# Variants of an antibody Fv designed against the UvrC GIY-YIG domain

The starting design is an antibody Fv that sits on a largely helical face of the GIY-YIG domain of UvrABC system protein C from Prochlorococcus marinus, mainly through its heavy chain. All structures and binding effects here are computed, not measured.

Target: KSSGCYLFKDIDNNLLYIGKSKKLRSRVSSYFNNYSDLTPRLSLMVRQITEIEIIVTDSEYEALNLESNLIKTNKPYFNI

Starting design: VH: QLQLQESGPGLVKPSETLTLTCTVSGGSVSDRRHFWVWIRQPPGKGLEWIGHISYDGIAYYNPSLKSRVTVSVDTSKNQFSLKLNSVAATDTALYYCARLGFLDSADTIDIWGQGTLVTVSS VL: QSALTQPASVSGSPGQSITISCTGTSSDTGIIDLLSWYQQHPGKAPELMIYKVSFRPSGVSDRFSGSKSGNTASLTISGLQAEDEADYYCSSYESSLSFVFGGGTKLTVL

Backbone model:
């Protein structure tokens, strides 16, 4: 309920970004609370989000490993 | 490798409209991760941000120029453009198109065009 | 209307260290945390020298370093060389997603 990964997707179901958090709801909500504080890159990403997928894990360690695996496999548009 | 090339008139008469086009090669203006930027530099003066635009046509402008400036994107030609209305001598400058990239989550200008000089003169 | 203020010029002799400052408004310290520095030689497009205050992109000499204190970022060039003679601009963002450049600093190598 608190640890895991979140996946941001656009209207065409393309993966925009994959992240992890030990407090998923809080982390995901933070992207939408202060638009005026976003960098140009983040504002461009957030504007494209139409779907958010959550994958809950049992630990931060599992979230970290899952995040790494998902990023390598999917190469989301905004992950480095 | 991505390159940017400005094109347009070198001379524009006062009160007329300046139109410049930037042609993107080795990449796409439809890239959802980048903004496309116009910057100018009057002779002997500093850099001035004009505006920037994303693939979907959402643009942001320098407030000092906002009433006169339009930036647009043409995905079919892989170009983006600058239109500056009612030009005066103070609009004489070297005009650059550029790409806003990012480096470790910092937005930086990573690719610059060659620059094109526009003179406003009767 | 620039939110970033730079001195118009600085000078130094070969081998010295010099510092160029860039000061933001006191109410917007976050803009300084994302500040970049660009070097521009005559007739050429600017080049990125420092990003996020203190980080160097690959290929930039370690003679260039950046720092901040309060609302002022600084670019320091050590071991000054004739080729460092150029114009230097700081740049960042404002809360309305507009970009700003400082007014520029002309560095003269004596």
């Amino acid at each position: 309920k608190s640890s895991g990964c979140y996946l941001f997707k656009d209207i065409d179901n393309n993966l925009l970004y994959i992240g992890k958090s030990k407090k998923l709801r809080s982390r995901v909500s933070s992207y939408f609370n202060n638009y005026s504080d976003l960098t140009p890159r983040l504002s461009l990403m957030v504007r494209q989000i139409t779907e958010i997928e959550i994958i809950v894990t049992d630990s931060e360690y599992e979230a970290l490993n899952l995040e790494s695996n998902l990023i390598k496999t999917n190469k989301p548009y905004f992950n480095i | 490798q991505l390159q940017l090339q400005e094109s347009g008139p070198g001379l524009v008469k006062p009160s007329e409209t300046l139109t410049l086009t930037c042609t993107v090669s080795g990449g796409s203006v439809s890239d959802r991760r980048h903004f496309w930027v116009w910057i100018r530099q009057p002779p002997g003066k500093g850099l001035e941000w004009i505006g920037h635009i994303s693939y979907d046509g959402i643009a942001y402008y320098n407030p000092s120029l906002k009433s006169r400036v339009t930036v647009s994107v043409d995905t079919s030609k892989n170009q983006f453009s600058l239109k500056l209305n009612s030009v005066a001598a103070t609009d004489t400058a070297l005009y650059y198109c550029a790409r806003l990239g990012f480096l470790d989550s910092a937005d930086t200008i990573d690719i610059w065009g060659q620059g094109t000089l526009v003179t406003v003169s009767s | 209307q620039s939110a970033l203020t730079q001195p118009a010029s600085v000078s130094g002799s070969p081998g010295q260290s010099i510092t160029i400052s860039c000061t933001g408004t006191s109410s917007d310290t976050g803009i300084i945390d994302l500040l970049s520095w660009y070097q521009q030689h005559p007739g050429k497009a600017p080049e990125l020298m420092i990003y996020k205050v203190s980080f160097r992109p690959s290929g930039v000499s370690d003679r260039f370093s950046g720092s901040k204190s309060g609302n002022t970022a600084s670019l320091t060039i050590s071991g000054l060389q004739a080729e460092d003679e150029a114009d230097y601009y700081c740049s960042s963002y404002e809360s309305s997603l507009s970009f700003v450049f400082g007014g520029g600093t002309k560095l003269t190598v004596l």

Binder residues carry the prefix H: (heavy chain) or L: (light chain); unprefixed residues belong to the target. Numbering is sequential along each chain.

In CDR-H1, H:Arg32 forms salt bridges with Asp10 and Asp12, H:Arg33 lies against Tyr77 and Phe78, and H:Phe35 covers Pro40 and Leu44. CDR-H2 surrounds Arg47 with H:Ser54, H:Asp56, H:Ile58 and H:Tyr60. CDR-H3 meets Arg41 and joins CDR-L3 around Pro40.

## 1. H:Arg33Tyr, H:Ser105Gln, H:Ala106Gly

The binder bearing these changes is predicted to hold the target better than the starting design. H:Tyr33 keeps the contacts with Tyr77 and Phe78, offering an aromatic partner to their rings. Whereas serine only grazes Ile80, the longer H:Gln105 rests against Arg41 and hydrogen-bonds to the Asn79 backbone. H:Gly106, like alanine, makes no stable contact, while H:Phe102 now reaches Phe78. The contributions cannot be separated, and the mutant becomes the current lead.

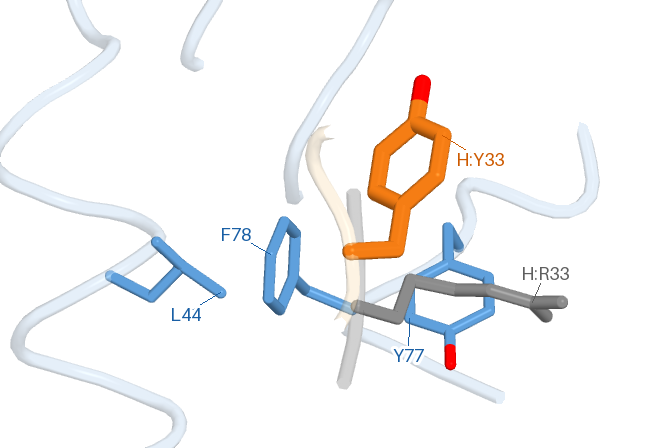
H:Arg33Tyr, with the old side chain in gray, the new in orange, and target Leu44, Tyr77 and Phe78 in blue. In every panel, a dashed line is a polar contact in that particular model; the description keeps to bonds found in a majority of the models.

## 2. H:His34Leu, H:Asp107Ile

This variant is expected to bind about as strongly as the current lead, which is retained. Position H:34 remains peripheral. Isoleucine loses the aspartate's Pro40 contact and hydrogen bond to the Arg41 backbone. The pose shifts, however, and new hydrogen bonds from H:Arg32 to Gln48 and from H:Tyr33 to Asp10 and Asn14 may compensate.

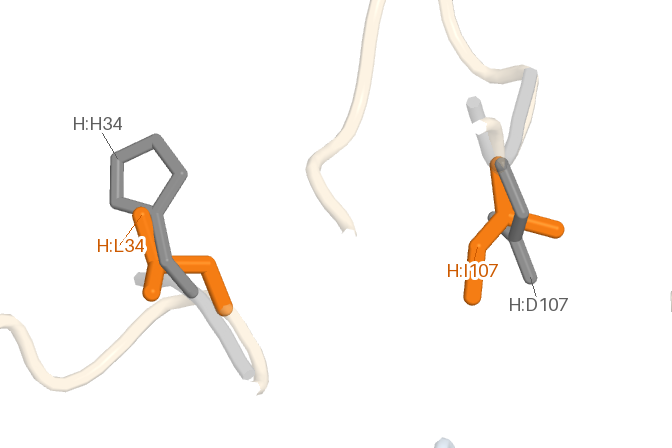
H:Asp107Ile and H:His34Leu, with the old binder laid onto the new pose.

## 3. H:Phe102Trp

Against the current lead, H:Phe102Trp roughly ties on predicted affinity and is not kept. Both rings contact Arg41, Leu44, Tyr77 and Phe78. Despite gains elsewhere, including H:Leu100 against Pro40, the larger ring appears to add little where phenylalanine already fits.

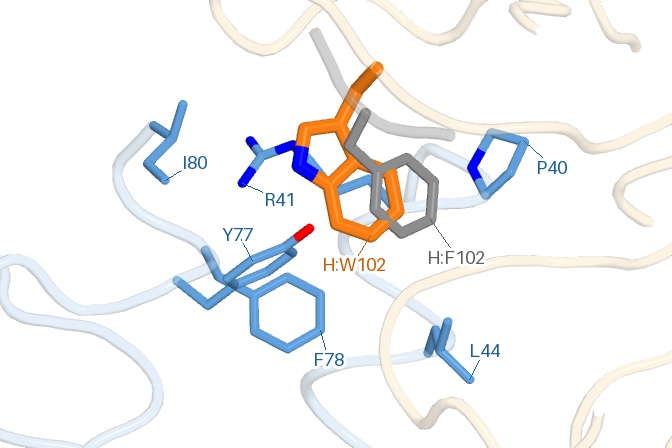
H:Phe102Trp with target Arg41, Leu44, Tyr77 and Phe78.

## 4. H:Tyr33Met, H:His34Lys, L:Phe99Met

The binder bearing these changes is modelled to stick about as well as the current lead, which stands. H:Met33 still lies against Tyr77 and Phe78, suggesting that an aromatic ring is not essential there. H:Lys34 only brushes Leu44. L:Met99 gives up the Pro40 contact, while H:Phe102 gains one.

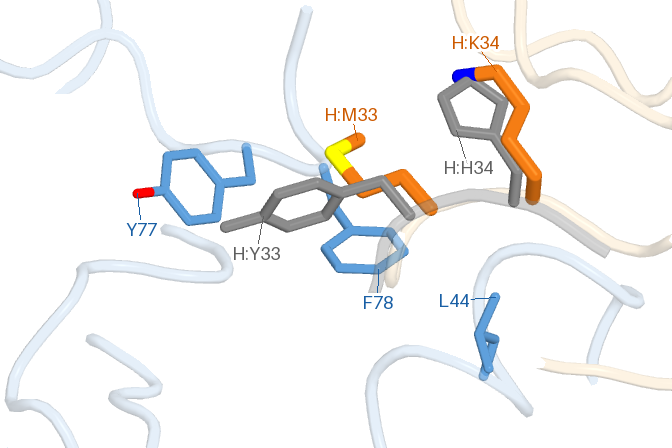
H:Tyr33Met and H:His34Lys with target Leu44, Tyr77 and Phe78.

## 5. H:His34Ala, H:Phe35Tyr

This variant is predicted to bind more strongly and becomes the current lead. H:Tyr35 preserves the ring contacts with Pro40 and Leu44, and its hydroxyl adds a hydrogen bond to the Pro40 backbone. That bond is a plausible contributor, although it is not tested apart from the change at the peripheral H:34.

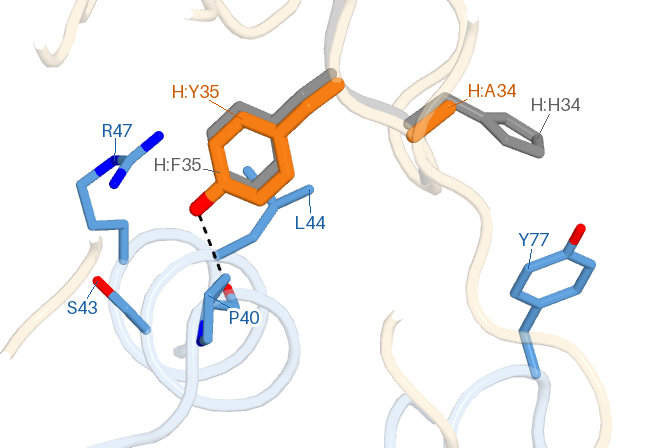
H:Phe35Tyr and H:His34Ala with target Pro40, Ser43 and Leu44.

## 6. H:Ser54Ala, L:Ser98Gly

Against the current lead, this mutant wins on computed affinity, and both changes are carried forward. Alanine gives up the serine's hydrogen bond to Arg47, and L:98 has no lasting contact in either form. Elsewhere, H:Tyr60 hydrogen-bonds to Ser43, H:Leu100 meets Pro40, and the H:Asp104 backbone pairs with that of Ile80. The smaller residues may let neighboring loops settle closer.

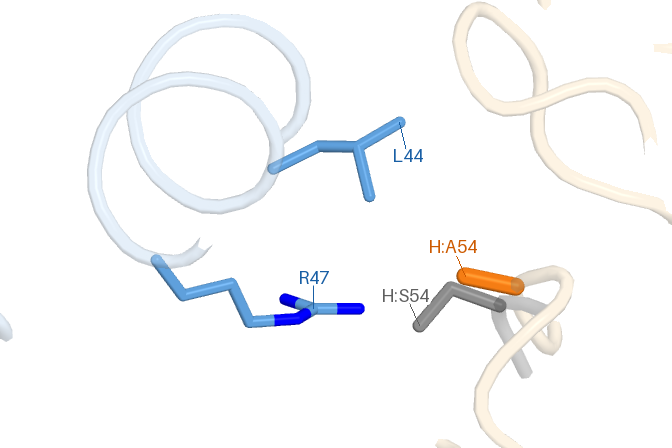
H:Ser54Ala with target Leu44 and Arg47.

## 7. L:Ile31Asn

The binder bearing L:Ile31Asn is predicted to attach about as well as the current lead and is set aside. Neither side chain engages the target consistently, which probably explains why polarity matters little here.

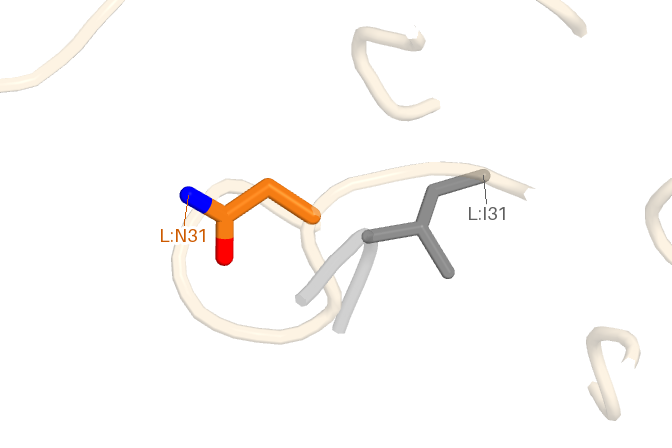
Close-up of L:Ile31Asn.

## 8. H:Tyr35Phe, H:Asp107Leu

This variant is expected to bind less strongly than the current lead and is dropped. The nonpolar replacements keep contacts with Leu44 and Arg41, respectively, but lose their hold on Pro40 and cannot hydrogen-bond to the target backbone. The pose shifts, and H:Tyr60 loses its bonds to Ser43 and Arg47. Removing both polar anchors together may unseat the binder from this helix.

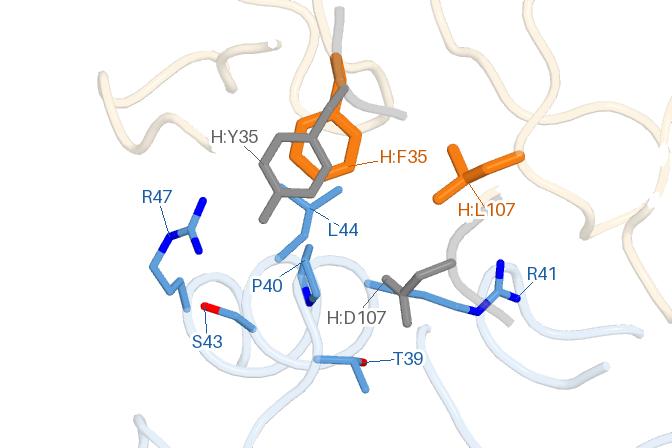
H:Tyr35Phe and H:Asp107Leu with target Pro40, Arg41 and Leu44.

## 9. H:Tyr33Leu, H:Asp104Trp, H:Asp107Phe

Against the current lead, this mutant loses heavily on predicted affinity and is discarded. H:Leu33 still meets Tyr77 and Phe78, but H:Trp104 loses the backbone pairing with Ile80, and H:Phe107 only skims Pro40 and Arg41. H:Tyr55 also leaves Leu44 and Gln48. Bulky rings replacing both small acids may displace CDR-H3, though no single change can be blamed.

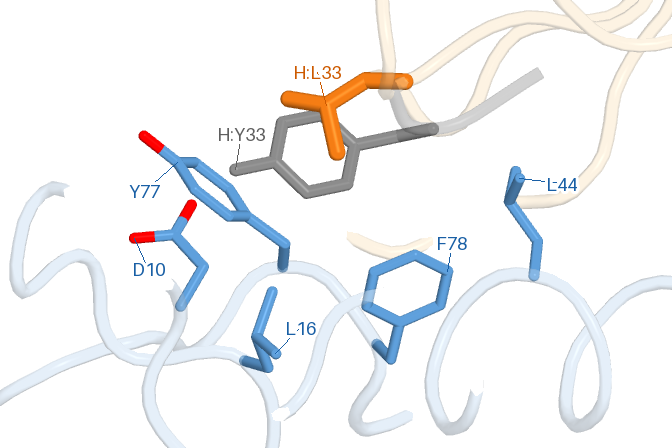
H:Tyr33Leu with target Asp10, Leu16, Tyr77 and Phe78.

## 10. H:Ala54Val, H:Phe102Glu, H:Asp107Tyr

The binder bearing these changes is predicted to stick far worse than the current lead and is not kept. It cannot be placed reliably, so no new contacts explain the result. Possible causes are a charge where H:Phe102 covers Leu44 and Phe78, and added bulk at H:54 and H:107.

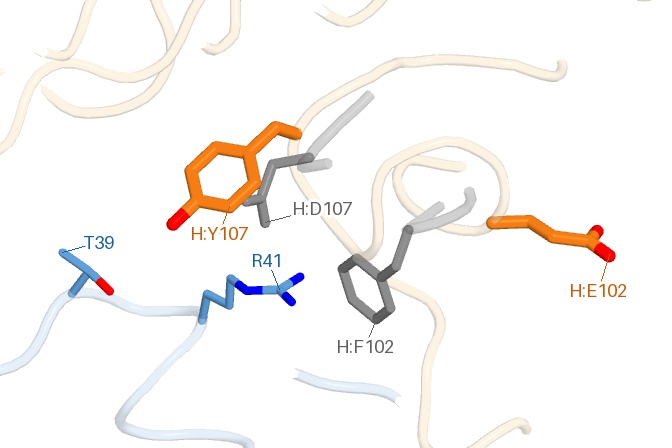
H:Asp107Tyr and H:Phe102Glu with target Thr39 and Arg41, the old binder laid onto the new pose.

## 11. H:Arg32Gly, H:Tyr55Ser, H:Ile58Thr

This variant is computed to bind far less strongly, so the current lead stands. H:Gly32 keeps the backbone hydrogen bond to Gln48 but forfeits the salt bridges with Asp10 and Asp12. H:Ser55 no longer reaches Leu44 or Gln48. H:Thr58 stays against Arg47 and adds a hydrogen bond, apparently too little to offset the lost charge pairing and ring contact.

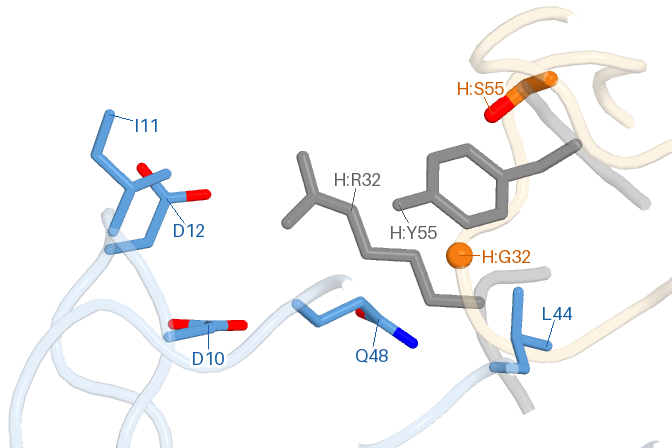
H:Arg32Gly and H:Tyr55Ser with target Asp10, Asp12, Leu44 and Gln48.

## 12. H:Tyr35Phe, H:Ile58Thr, H:Gly106Asp

Against the current lead, this mutant falls far behind on modelled affinity and is dropped. H:Phe35 keeps its ring contacts but lacks the bond to the Pro40 backbone, while H:Thr58 still touches Arg47. H:Asp106 finds no stable partner, and H:Phe102 leaves Leu44. Replacing glycine may restrict CDR-H3, compounding the missing hydroxyl.

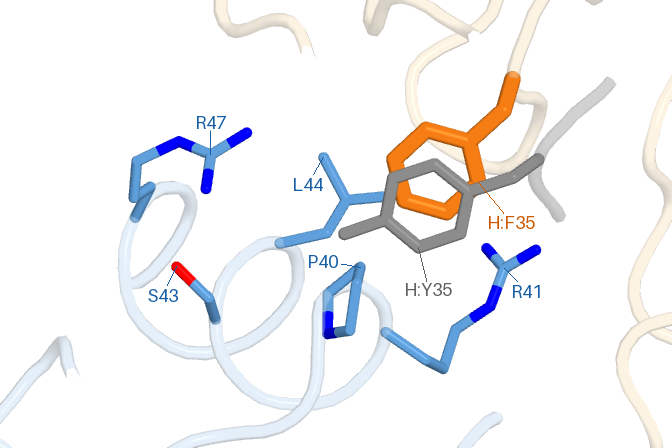
H:Tyr35Phe with target Pro40, Arg41 and Leu44.

## 13. L:Thr29Val, L:Glu94Asp

The binder bearing these changes is expected to hold about as well as the current lead, which is retained. Neither position has a persistent target contact before or after. H:Arg32 loses its Asp12 salt bridge without evident cost.

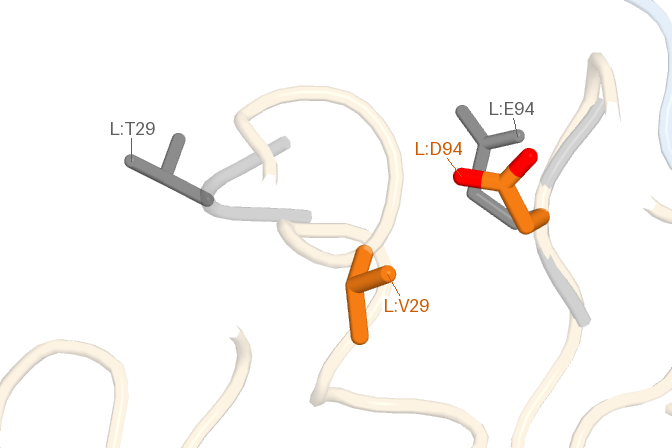
L:Thr29Val and L:Glu94Asp, with the old binder laid onto the new pose.

## 14. H:Tyr35Thr, H:Asp104Trp

This variant is predicted to bind less strongly than the current lead and is discarded. Threonine has a hydroxyl but lacks tyrosine's reach, losing Pro40 and only grazing Leu44. Here H:Trp104 keeps the backbone pairing with Ile80, so the contacts point toward H:35, although the changes are not tested separately.

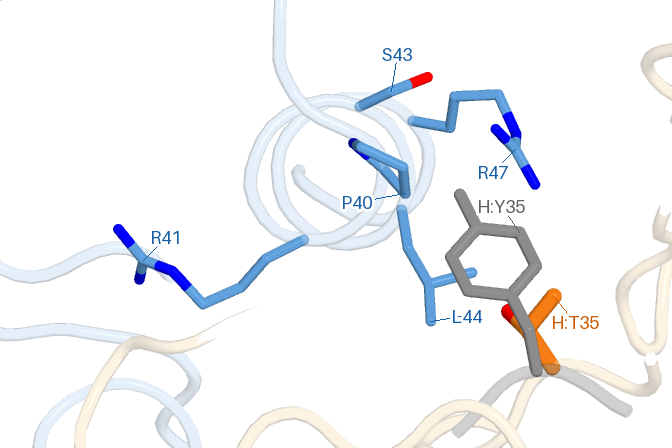
H:Tyr35Thr with target Pro40, Ser43 and Leu44.

## 15. L:Thr29Val

Against the current lead, L:Thr29Val alone roughly ties on computed affinity and is not adopted. The side chains are similar in shape, and neither settles against the target, in agreement with mutant 13.

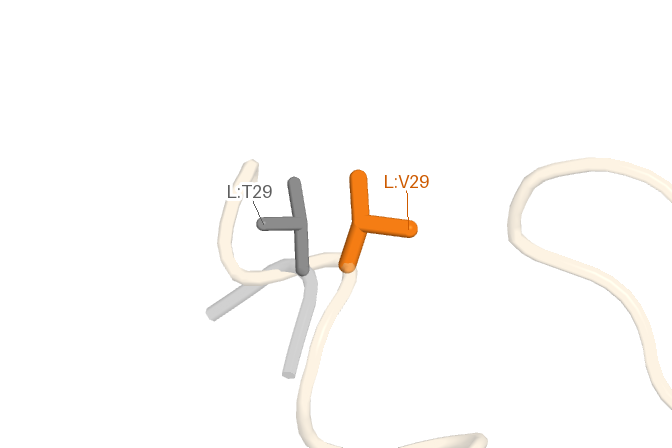
Close-up of L:Thr29Val.

## 16. H:Asp31Ser

The binder bearing H:Asp31Ser is predicted to stick slightly better and becomes the current lead. Neither residue makes a stable contact, so contacts do not explain the gain. Removing an acid beside H:Arg32 might ease repulsion from Asp10 and Asp12.

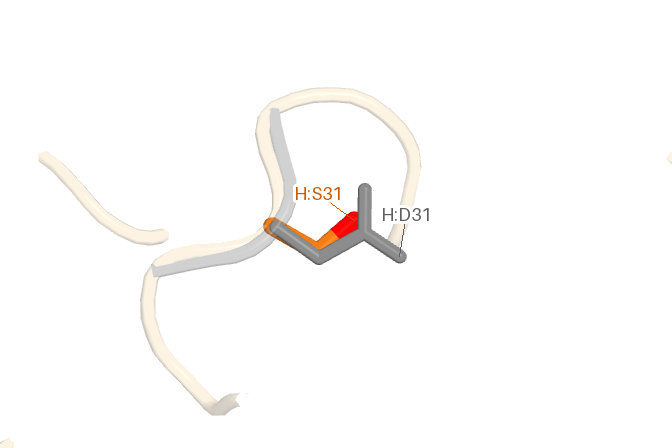
Close-up of H:Asp31Ser.

## 17. H:Phe102Asp, H:Gln105Gly

This variant is expected to bind less strongly than the current lead and is not kept. H:Asp102 gains a salt bridge with Arg41 but abandons Leu44 and Phe78, while H:Gly105 loses the glutamine's contacts and hydrogen bonds with Arg41 and Asn79. The new charge pair seems insufficient to repay those losses.

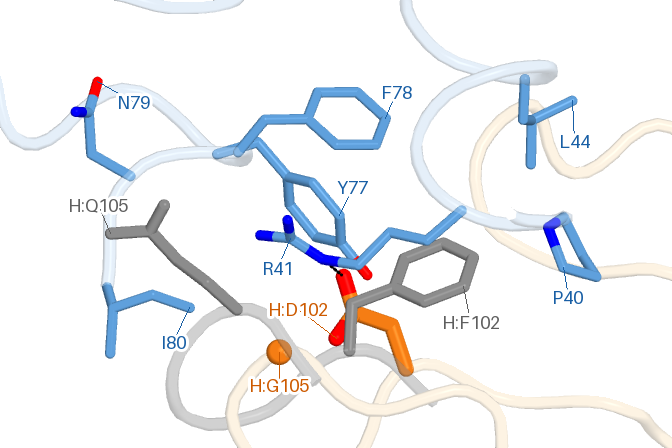
H:Phe102Asp and H:Gln105Gly with target Arg41, Leu44, Phe78 and Asn79.

## Final design

Mutant 16 is the best overall, with a confidently modelled interface and far better predicted binding than the start. It carries H:Asp31Ser, H:Arg33Tyr, H:His34Ala, H:Phe35Tyr, H:Ser54Ala, H:Ser105Gln, H:Ala106Gly and L:Ser98Gly.

Final sequence: VH: QLQLQESGPGLVKPSETLTLTCTVSGGSVSSRYAYWVWIRQPPGKGLEWIGHIAYDGIAYYNPSLKSRVTVSVDTSKNQFSLKLNSVAATDTALYYCARLGFLDQGDTIDIWGQGTLVTVSS VL: QSALTQPASVSGSPGQSITISCTGTSSDTGIIDLLSWYQQHPGKAPELMIYKVSFRPSGVSDRFSGSKSGNTASLTISGLQAEDEADYYCSSYESSLGFVFGGGTKLTVL

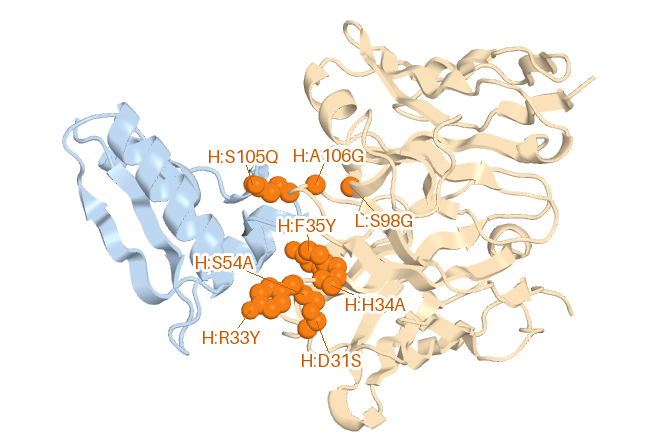
The final complex, with the target in pale blue, the binder in pale orange, and side chains that differ from the start as orange spheres.

## What the target wants from a binder

The predictions favor hydrophobic cover over Pro40 and Leu44, secured by hydrogen bonds to the target backbone. Tyrosine at H:35 supplies both, with H:Leu100, L:Tyr93 and L:Phe99 also surrounding Pro40. An aromatic ring at H:102 spans Arg41, Leu44 and Phe78, while tyrosine, or perhaps methionine, at H:33 suits Tyr77 and Phe78.

Around this core, the favored designs pair H:Arg32 with Asp10 and Asp12, lay H:Tyr55 against Leu44 and Gln48, and hold Arg47 with H:Asp56, H:Ile58 and H:Tyr60. The polar H:Gln105 and H:Asp107 reach the target backbone, although the aspartate is replaced without predicted cost in one shifted pose. Small residues at H:34, H:54, H:106 and L:98 accompany gains.

The predictions disfavor combinations that remove the H:35 tyrosine, put an acid at H:102 or H:106, place a bulky ring at H:107, or shorten H:32 and H:55. These cautions rest on mutants with several changes, so individual effects remain inferred. The CDR-L1 changes, which make no lasting target contact, leave predicted affinity much the same.